# Shaping a minibinder for coatomer subunit zeta

An aspartate sits beside a run of hydrophobic side chains on one helix of coatomer subunit zeta from Microsporidia, the target of this 65-residue minibinder.

Target sequence: MLEILDIDGLLILDTNYNRIYGRTYTSNSLELSTLKGIKEFPAVTKDHIVLQKVLNDTIVVFYGSKEANEVFLNHMLNVFCSALAQLFKGEVSLQLVDEKYDYMVLMIEYFVYEGMFRAENAEDVVAKVPKRNFEDLKGMPIPKGFSSIFKKVKIFK

Starting binder: RIDFASLSDKALTILSLYLRALHEAIKAGDEETLNEIVEFFEEQLKENGIENVEELVEFFREQFQ

Predicted starting complex, target first:
Amino acid sequence: MLEILDIDGLLILDTNYNRIYGRTYTSNSLELSTLKGIKEFPAVTKDHIVLQKVLNDTIVVFYGSKEANEVFLNHMLNVFCSALAQLFKGEVSLQLVDEKYDYMVLMIEYFVYEGMFRAENAEDVVAKVPKRNFEDLKGMPIPKGFSSIFKKVKIFK
Amino acid sequence: RIDFASLSDKALTILSLYLRALHEAIKAGDEETLNEIVEFFEEQLKENGIENVEELVEFFREQFQ
Repeated sequence: MLEILDIDGLLILDTNYNRIYGRTYTSNSLELSTLKGIKEFPAVTKDHIVLQKVLNDTIVVFYGSKEANEVFLNHMLNVFCSALAQLFKGEVSLQLVDEKYDYMVLMIEYFVYEGMFRAENAEDVVAKVPKRNFEDLKGMPIPKGFSSIFKKVKIFK
Repeated sequence: RIDFASLSDKALTILSLYLRALHEAIKAGDEETLNEIVEFFEEQLKENGIENVEELVEFFREQFQ
């Protein structure tokens, strides 16, 4: 209840600050309009400390309460960006975020649990995201009308 | 909230598949397909004996709300 989280939330954005992905661990998320008004990072807003890192065409934002440990939050932002690059086996980009969306979502859930960081280095969190063997799901029925979507995931014909 | 570290490999594989499908439906703006994907995800979890079905479905719905 009065416990200070390591992180209140994160955002993955394009360079126009359009939201690609977001995860919030509190009820008081960072509004995009507030974020777009920030001219320098790190920033302190009414409710948050806000950190940003630009990776090619992709923007990663971590935000925490004003009582959070900013130095640790920044360290973990750098670890997270390194983990993305390792997970993608290349430079982070919007294309790779799109292509490996499920891997990114899973990695985030291993990286943060209930607003507390659970990993200390990029290599360990990436190792927790197992390669998917969709052959174990062969023969699963496809709902009628889903064929084009499921073709893109390369599991059903 | 579900702790993903506690999930079986099969649960994670099903989740990964349906996250891909959900992502494509979100990009297409197809709300009816989104709801159907969630229903099919839940059915697959139950058919494979996965525990924590309710929590996983709740996590899944949060991805597009």

That aspartate is D102. Positions above 65 belong to the target, and lower ones to the binder unless stated. All structures and binding outcomes come from a computational model, not from measurement. Each mutant is made from the incumbent, the best design so far, and compared with it.

## The helices and the N-terminal loop

Is T13I/E24G/E36R/I37V a gain, a loss or neutral for binding? T13 touches R132 and L137, E24 pairs with K152, and E36 and I37 rest against F146.

Result: A large predicted loss. The mutant cannot be placed reliably, so contacts offer no explanation, though glycine may destabilise the first helix while removing a salt bridge.

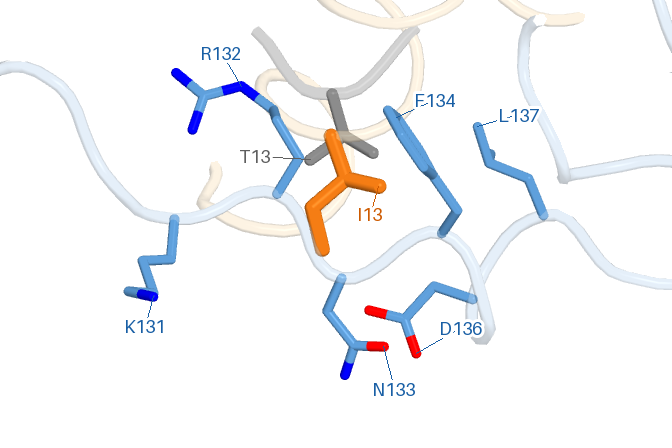
T13I is laid onto the earlier pose, with the old side chain gray, the new one orange, and target residues including R132 and L137 blue. Here and below, any dashes link polar atoms that lie close in one sampled model; the text counts only contacts that most of the models share.

Does A5E/Q44M enhance affinity, reduce it or leave it alone? A5 grazes Y110 and R118, and Q44 meets M140.

Result: It reduces predicted affinity. E5 pairs with K128 and M44 adds P143, but the D3–R118 salt bridge and F4–L106 contact disappear, which may outweigh those additions.

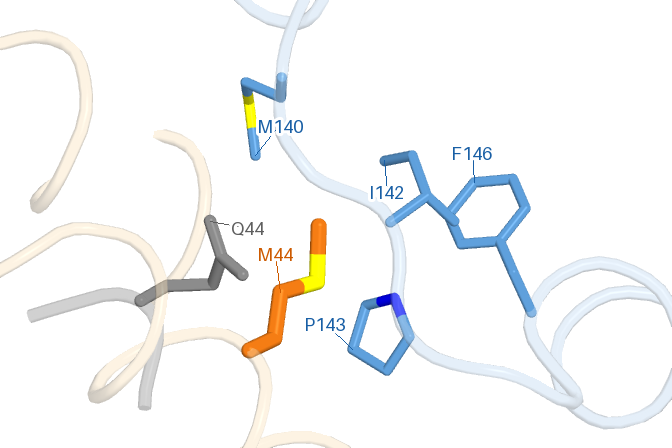
Q44M is shown with target M140, I142, P143 and F146.

Does F4W/L19K/Q44W/Q63F bind worse than the incumbent? F4 touches L106 and E109, L19 covers D102, V105 and L106, Q44 meets M140, and Q63 grazes target Y21.

Result: Yes, far worse in the model, with no dependable pose. Burying lysine against V105 and L106 is one plausible cost.

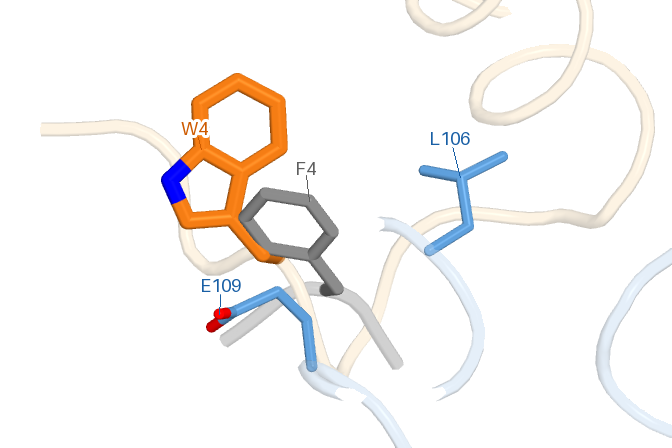
F4W is laid onto the earlier pose beside target L106 and E109.

Is A5E/A21L/I26K/E47M a gain, a loss or a wash? A5 lies at the edge of Y110 and R118, A21 touches F150, and I26 and E47 have no lasting partners.

Result: A predicted gain, and this becomes the incumbent. E5 forms salt bridges with R118 and K128, while L21 offers F150 a larger hydrophobic surface. Either could help, although A5E also appears in the earlier loss.

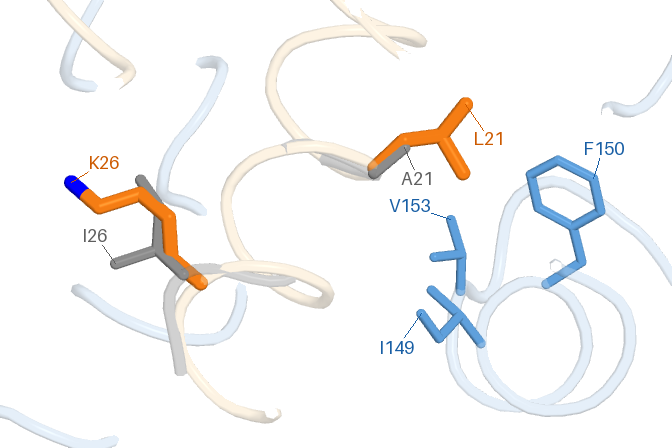
A21L and I26K are shown with target I149, F150 and V153.

## Around D102 and the hydrophobic surfaces

Could L12Y/R20Y/T33I/Q63L weaken the interaction? L12 touches P130, R20 pairs with D102, T33 grazes F146 and I149, and Q63 hydrogen-bonds to target Y21.

Result: Yes, it is predicted to weaken it greatly. Y12 reaches further, to L106 and Y110, but Y20 touches only R132. Depriving D102 of its positive partner is a likely cost.

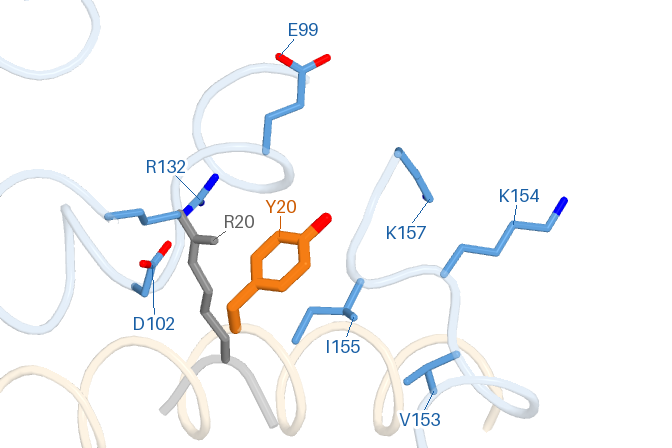
R20Y is shown with target D102, R132, V153 and I155.

How does F4L/L21F/F40G/Q44M alter recognition? F4 lies against L106, E109 and Y110, L21 against F150, F40 against P143, and Q44 against M140.

Result: Predicted recognition is about the same, and the incumbent stays. L4 keeps only E109 and G40 loses contact, while F21 and M44 spread over more surface, including P141. The added hydrophobic packing may offset the losses.

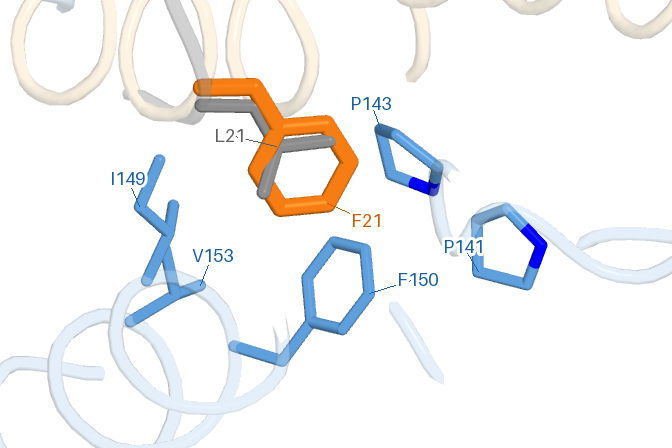
L21F is shown with target P141, P143, I149, F150 and V153.

Should F4D/L15A/L17V/F40A be labelled gain, loss or neutral? F4 and L15 share L106, L17 touches L137, and F40 meets P143.

Result: A large computed loss. V17 finds extra partners and A40 keeps P143, but D4 disengages and A15 scarcely reaches L106. Uncovering that leucine probably hurts.

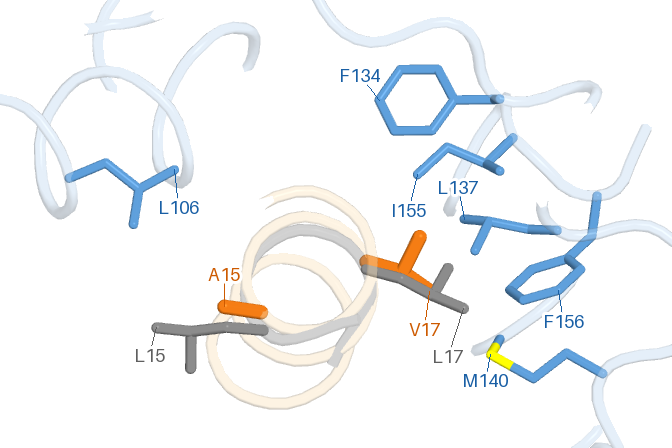
L17V and L15A are shown with target L106, F134, L137 and I155.

Which way, if any, does Q44F/E62I move affinity? Q44 rests on M140, and E62 brushes target R23.

Result: Predicted affinity falls. F44 moves to I142 and P143, and I62 has no steady partner. Elsewhere L15 leaves L106 and R1 loses its backbone hydrogen bond to Y113, suggesting that the bulky ring may disturb the wider fit.

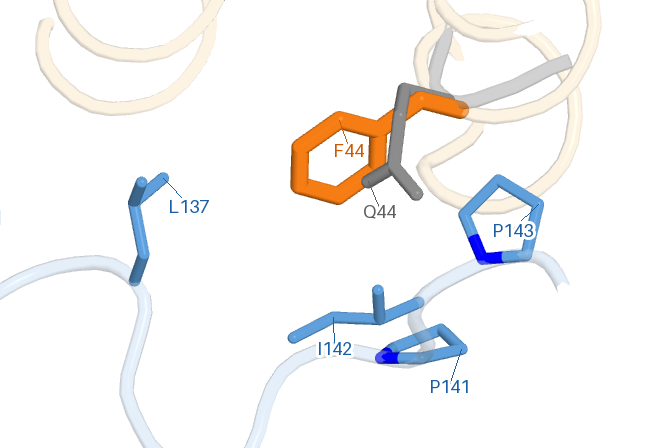
Q44F is shown near target I142 and P143, with the old binder laid onto the new pose.

Is L17A/L19V/E24S/K27H a poorer binder than the incumbent? L17 touches L137, L19 covers D102, V105 and L106, and E24 lies near the like-charged D98, which pairs with K27.

Result: Yes, it is predicted to be much poorer. A17 trades L137 for I155, V19 misses L106, and H27 gives up the salt bridge. Lost packing and lost charge pairing may both contribute.

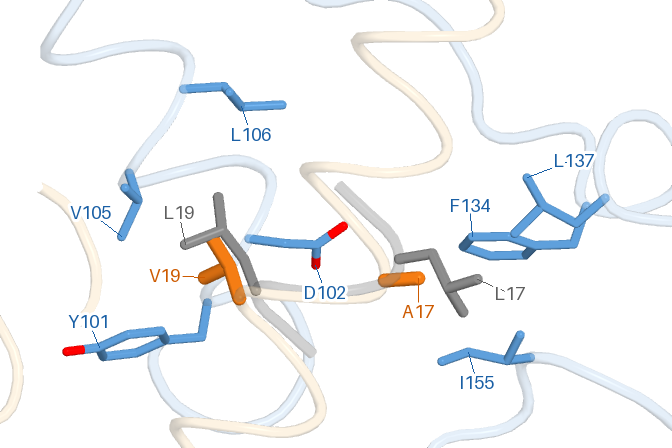
L19V and L17A are shown with target D102, V105, L106 and L137.

Might I2Y/L19T loosen the complex? I2 only skims Y113, while L19 sits against D102, V105 and L106.

Result: Yes, a large weakening is expected. Y2 remains marginal, and T19, like valine, contacts Y101 instead of L106. Short, beta-branched side chains seem to lack the necessary reach, and they generally suit helices less well than leucine.

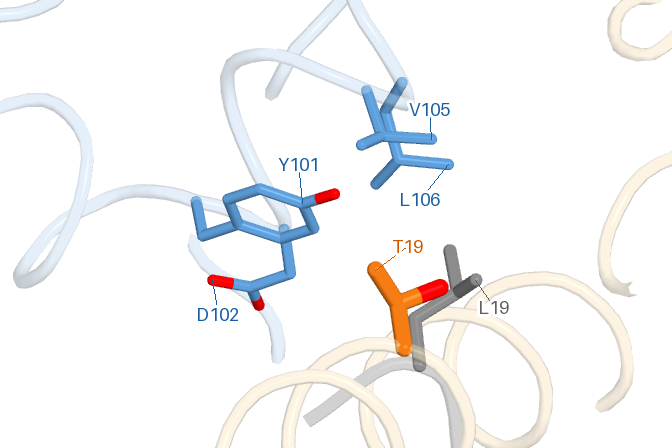
L19T is shown with target Y101, D102, V105 and L106.

## The edges at D136 and Y113

What does T13P/Q63L do to recognition? T13 touches L137, and Q63 hydrogen-bonds to target Y21.

Result: Modelled recognition improves, and both changes are kept. P13 meets D136, and L63 lies against target Y21. The binder shifts, with Y18 and R20 gaining hydrogen bonds to the backbones of P141 and I155 respectively. Proline may encourage this seating by reshaping the helix, though its effect is not isolated.

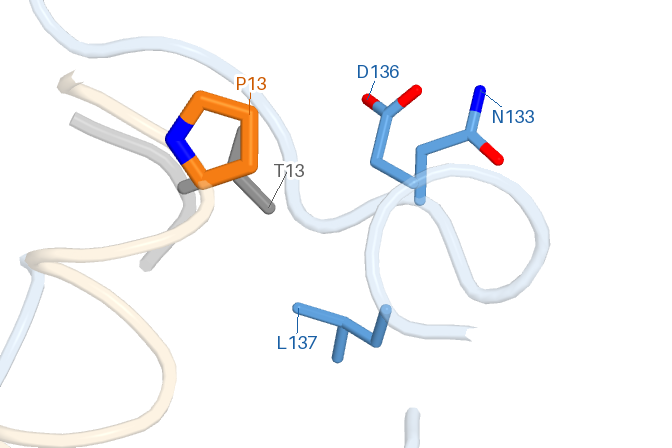
T13P is shown with target N133, D136 and L137.

A quick check on R1S/L34M: gain, loss or wash? R1 makes backbone hydrogen bonds to Y113 and E114, and L34 has no regular target contact.

Result: A computed gain, giving a new incumbent. S1 only brushes those residues and M34 has no steady partner, so the contacts do not explain the improvement.

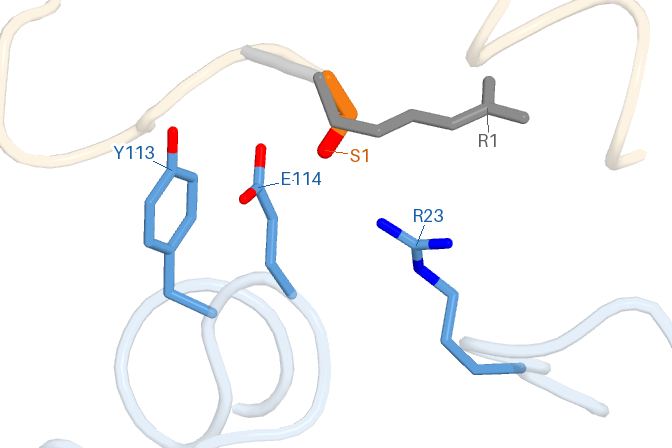
R1S is shown with target R23, Y113 and E114.

## The R118 patch and the target's C-terminal stretch

Does F4L/L15M/I37M/F40M count as gain, loss or neutral? F4 and L15 share L106, I37 touches P143 and F146, and F40 spans P141 to P143.

Result: A predicted loss. L4 and M40 keep their partners, but M15 and M37 hardly reach the target, and the E5–R118 and Y18–P141 links disappear. Shape seems to matter as well as hydrophobicity.

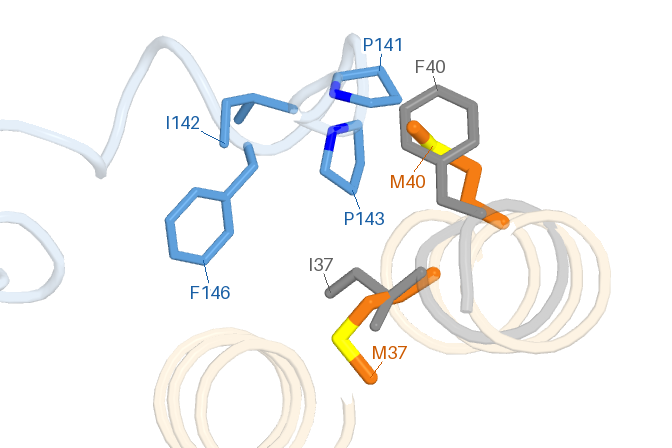
F40M and I37M are shown with target P141, I142, P143 and F146.

Is F4H/P13E affinity-enhancing, affinity-reducing or neutral? F4 contacts L106, E109 and Y110, and P13 rests against D136.

Result: Strongly affinity-reducing in the model. H4 retains only Y110, and E13 puts negative charge beside D136. Poorer packing and repulsion are both plausible causes.

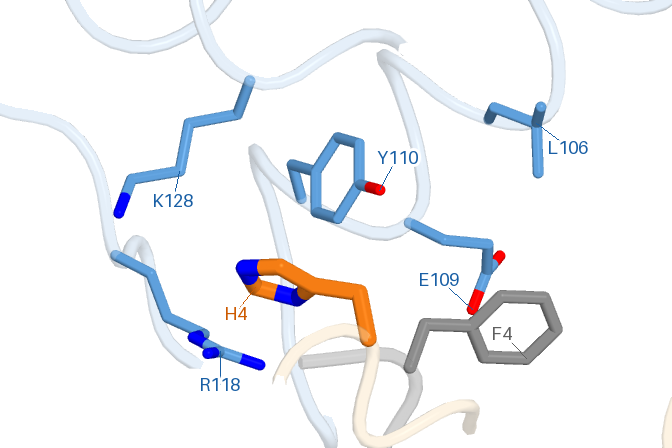
F4H is shown with target L106, E109 and Y110.

Would D3R/I37M bind less well than the incumbent? D3 touches Y113 and pairs with R118, while I37 meets P143 and F146.

Result: Yes, predicted binding is worse. M37 swaps P143 for I149, and R3 brings positive charge next to R118, which also loses its bridge to E5. This patch probably prefers acidic partners.

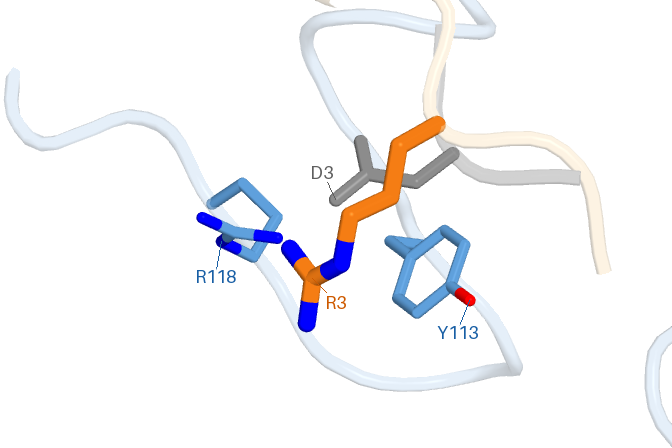
D3R is shown with target Y113 and R118.

Where does L12A/L21R/E36L/Q65M land: gain, loss or wash? L12 touches P130, L21 meets I142 and F146, E36 contacts P143, and Q65 grazes target R19.

Result: A modelled loss. The pose moves, R21 lies among F150, V153 and I155, and Y18 loses its bond to P141. Charge may be unwelcome among these hydrophobic neighbours.

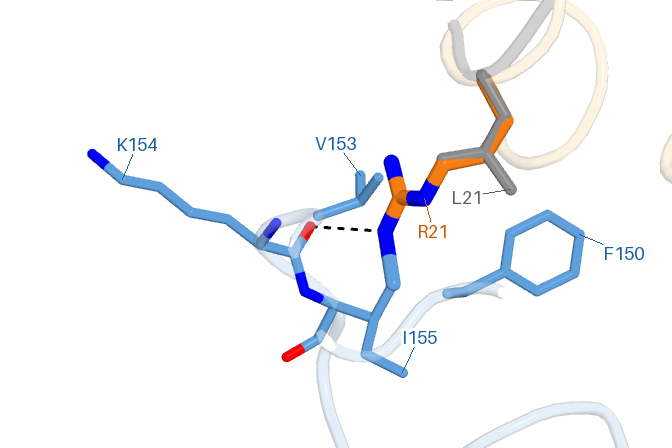
L21R is shown near target F150, V153 and I155, with the old binder laid onto the new pose.

## The whole interface

The best design carries R1S, A5E, T13P, A21L, I26K, L34M, E47M and Q63L. It is predicted to bind far better than the start, with a confidently modelled interface.

Final binder: SIDFESLSDKALPILSLYLRLLHEAKKAGDEETMNEIVEFFEEQLKMNGIENVEELVEFFRELFQ

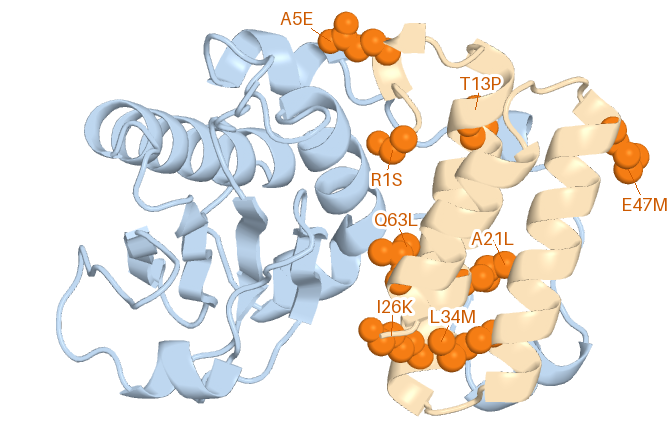
The final complex shows the target in pale blue and the binder in pale orange, with side chains that differ from the start as orange spheres.

What does this target want from a binder? Because changes come in groups, preferences at single positions are inferences. The predictions favor hydrophobic cover for L106 from F4, L15 and especially L19. Beside it, S16 and R20 give D102 polar and positive partners, as H23 and K27 do for D98. Acidic residues at 3 and 5 suit the R118 and K128 patch.

Proline at 13 and the Y18 hydrogen bond accompany the best pose, while L21, I37 and F40 supply nonpolar surface for P141 to F146, though loss of F40 can apparently be offset. The predictions disfavor short or charged residues at 19, polar ones at 4, loss of arginine at 20, negative charge at 13, and positive charge at 3 or 21.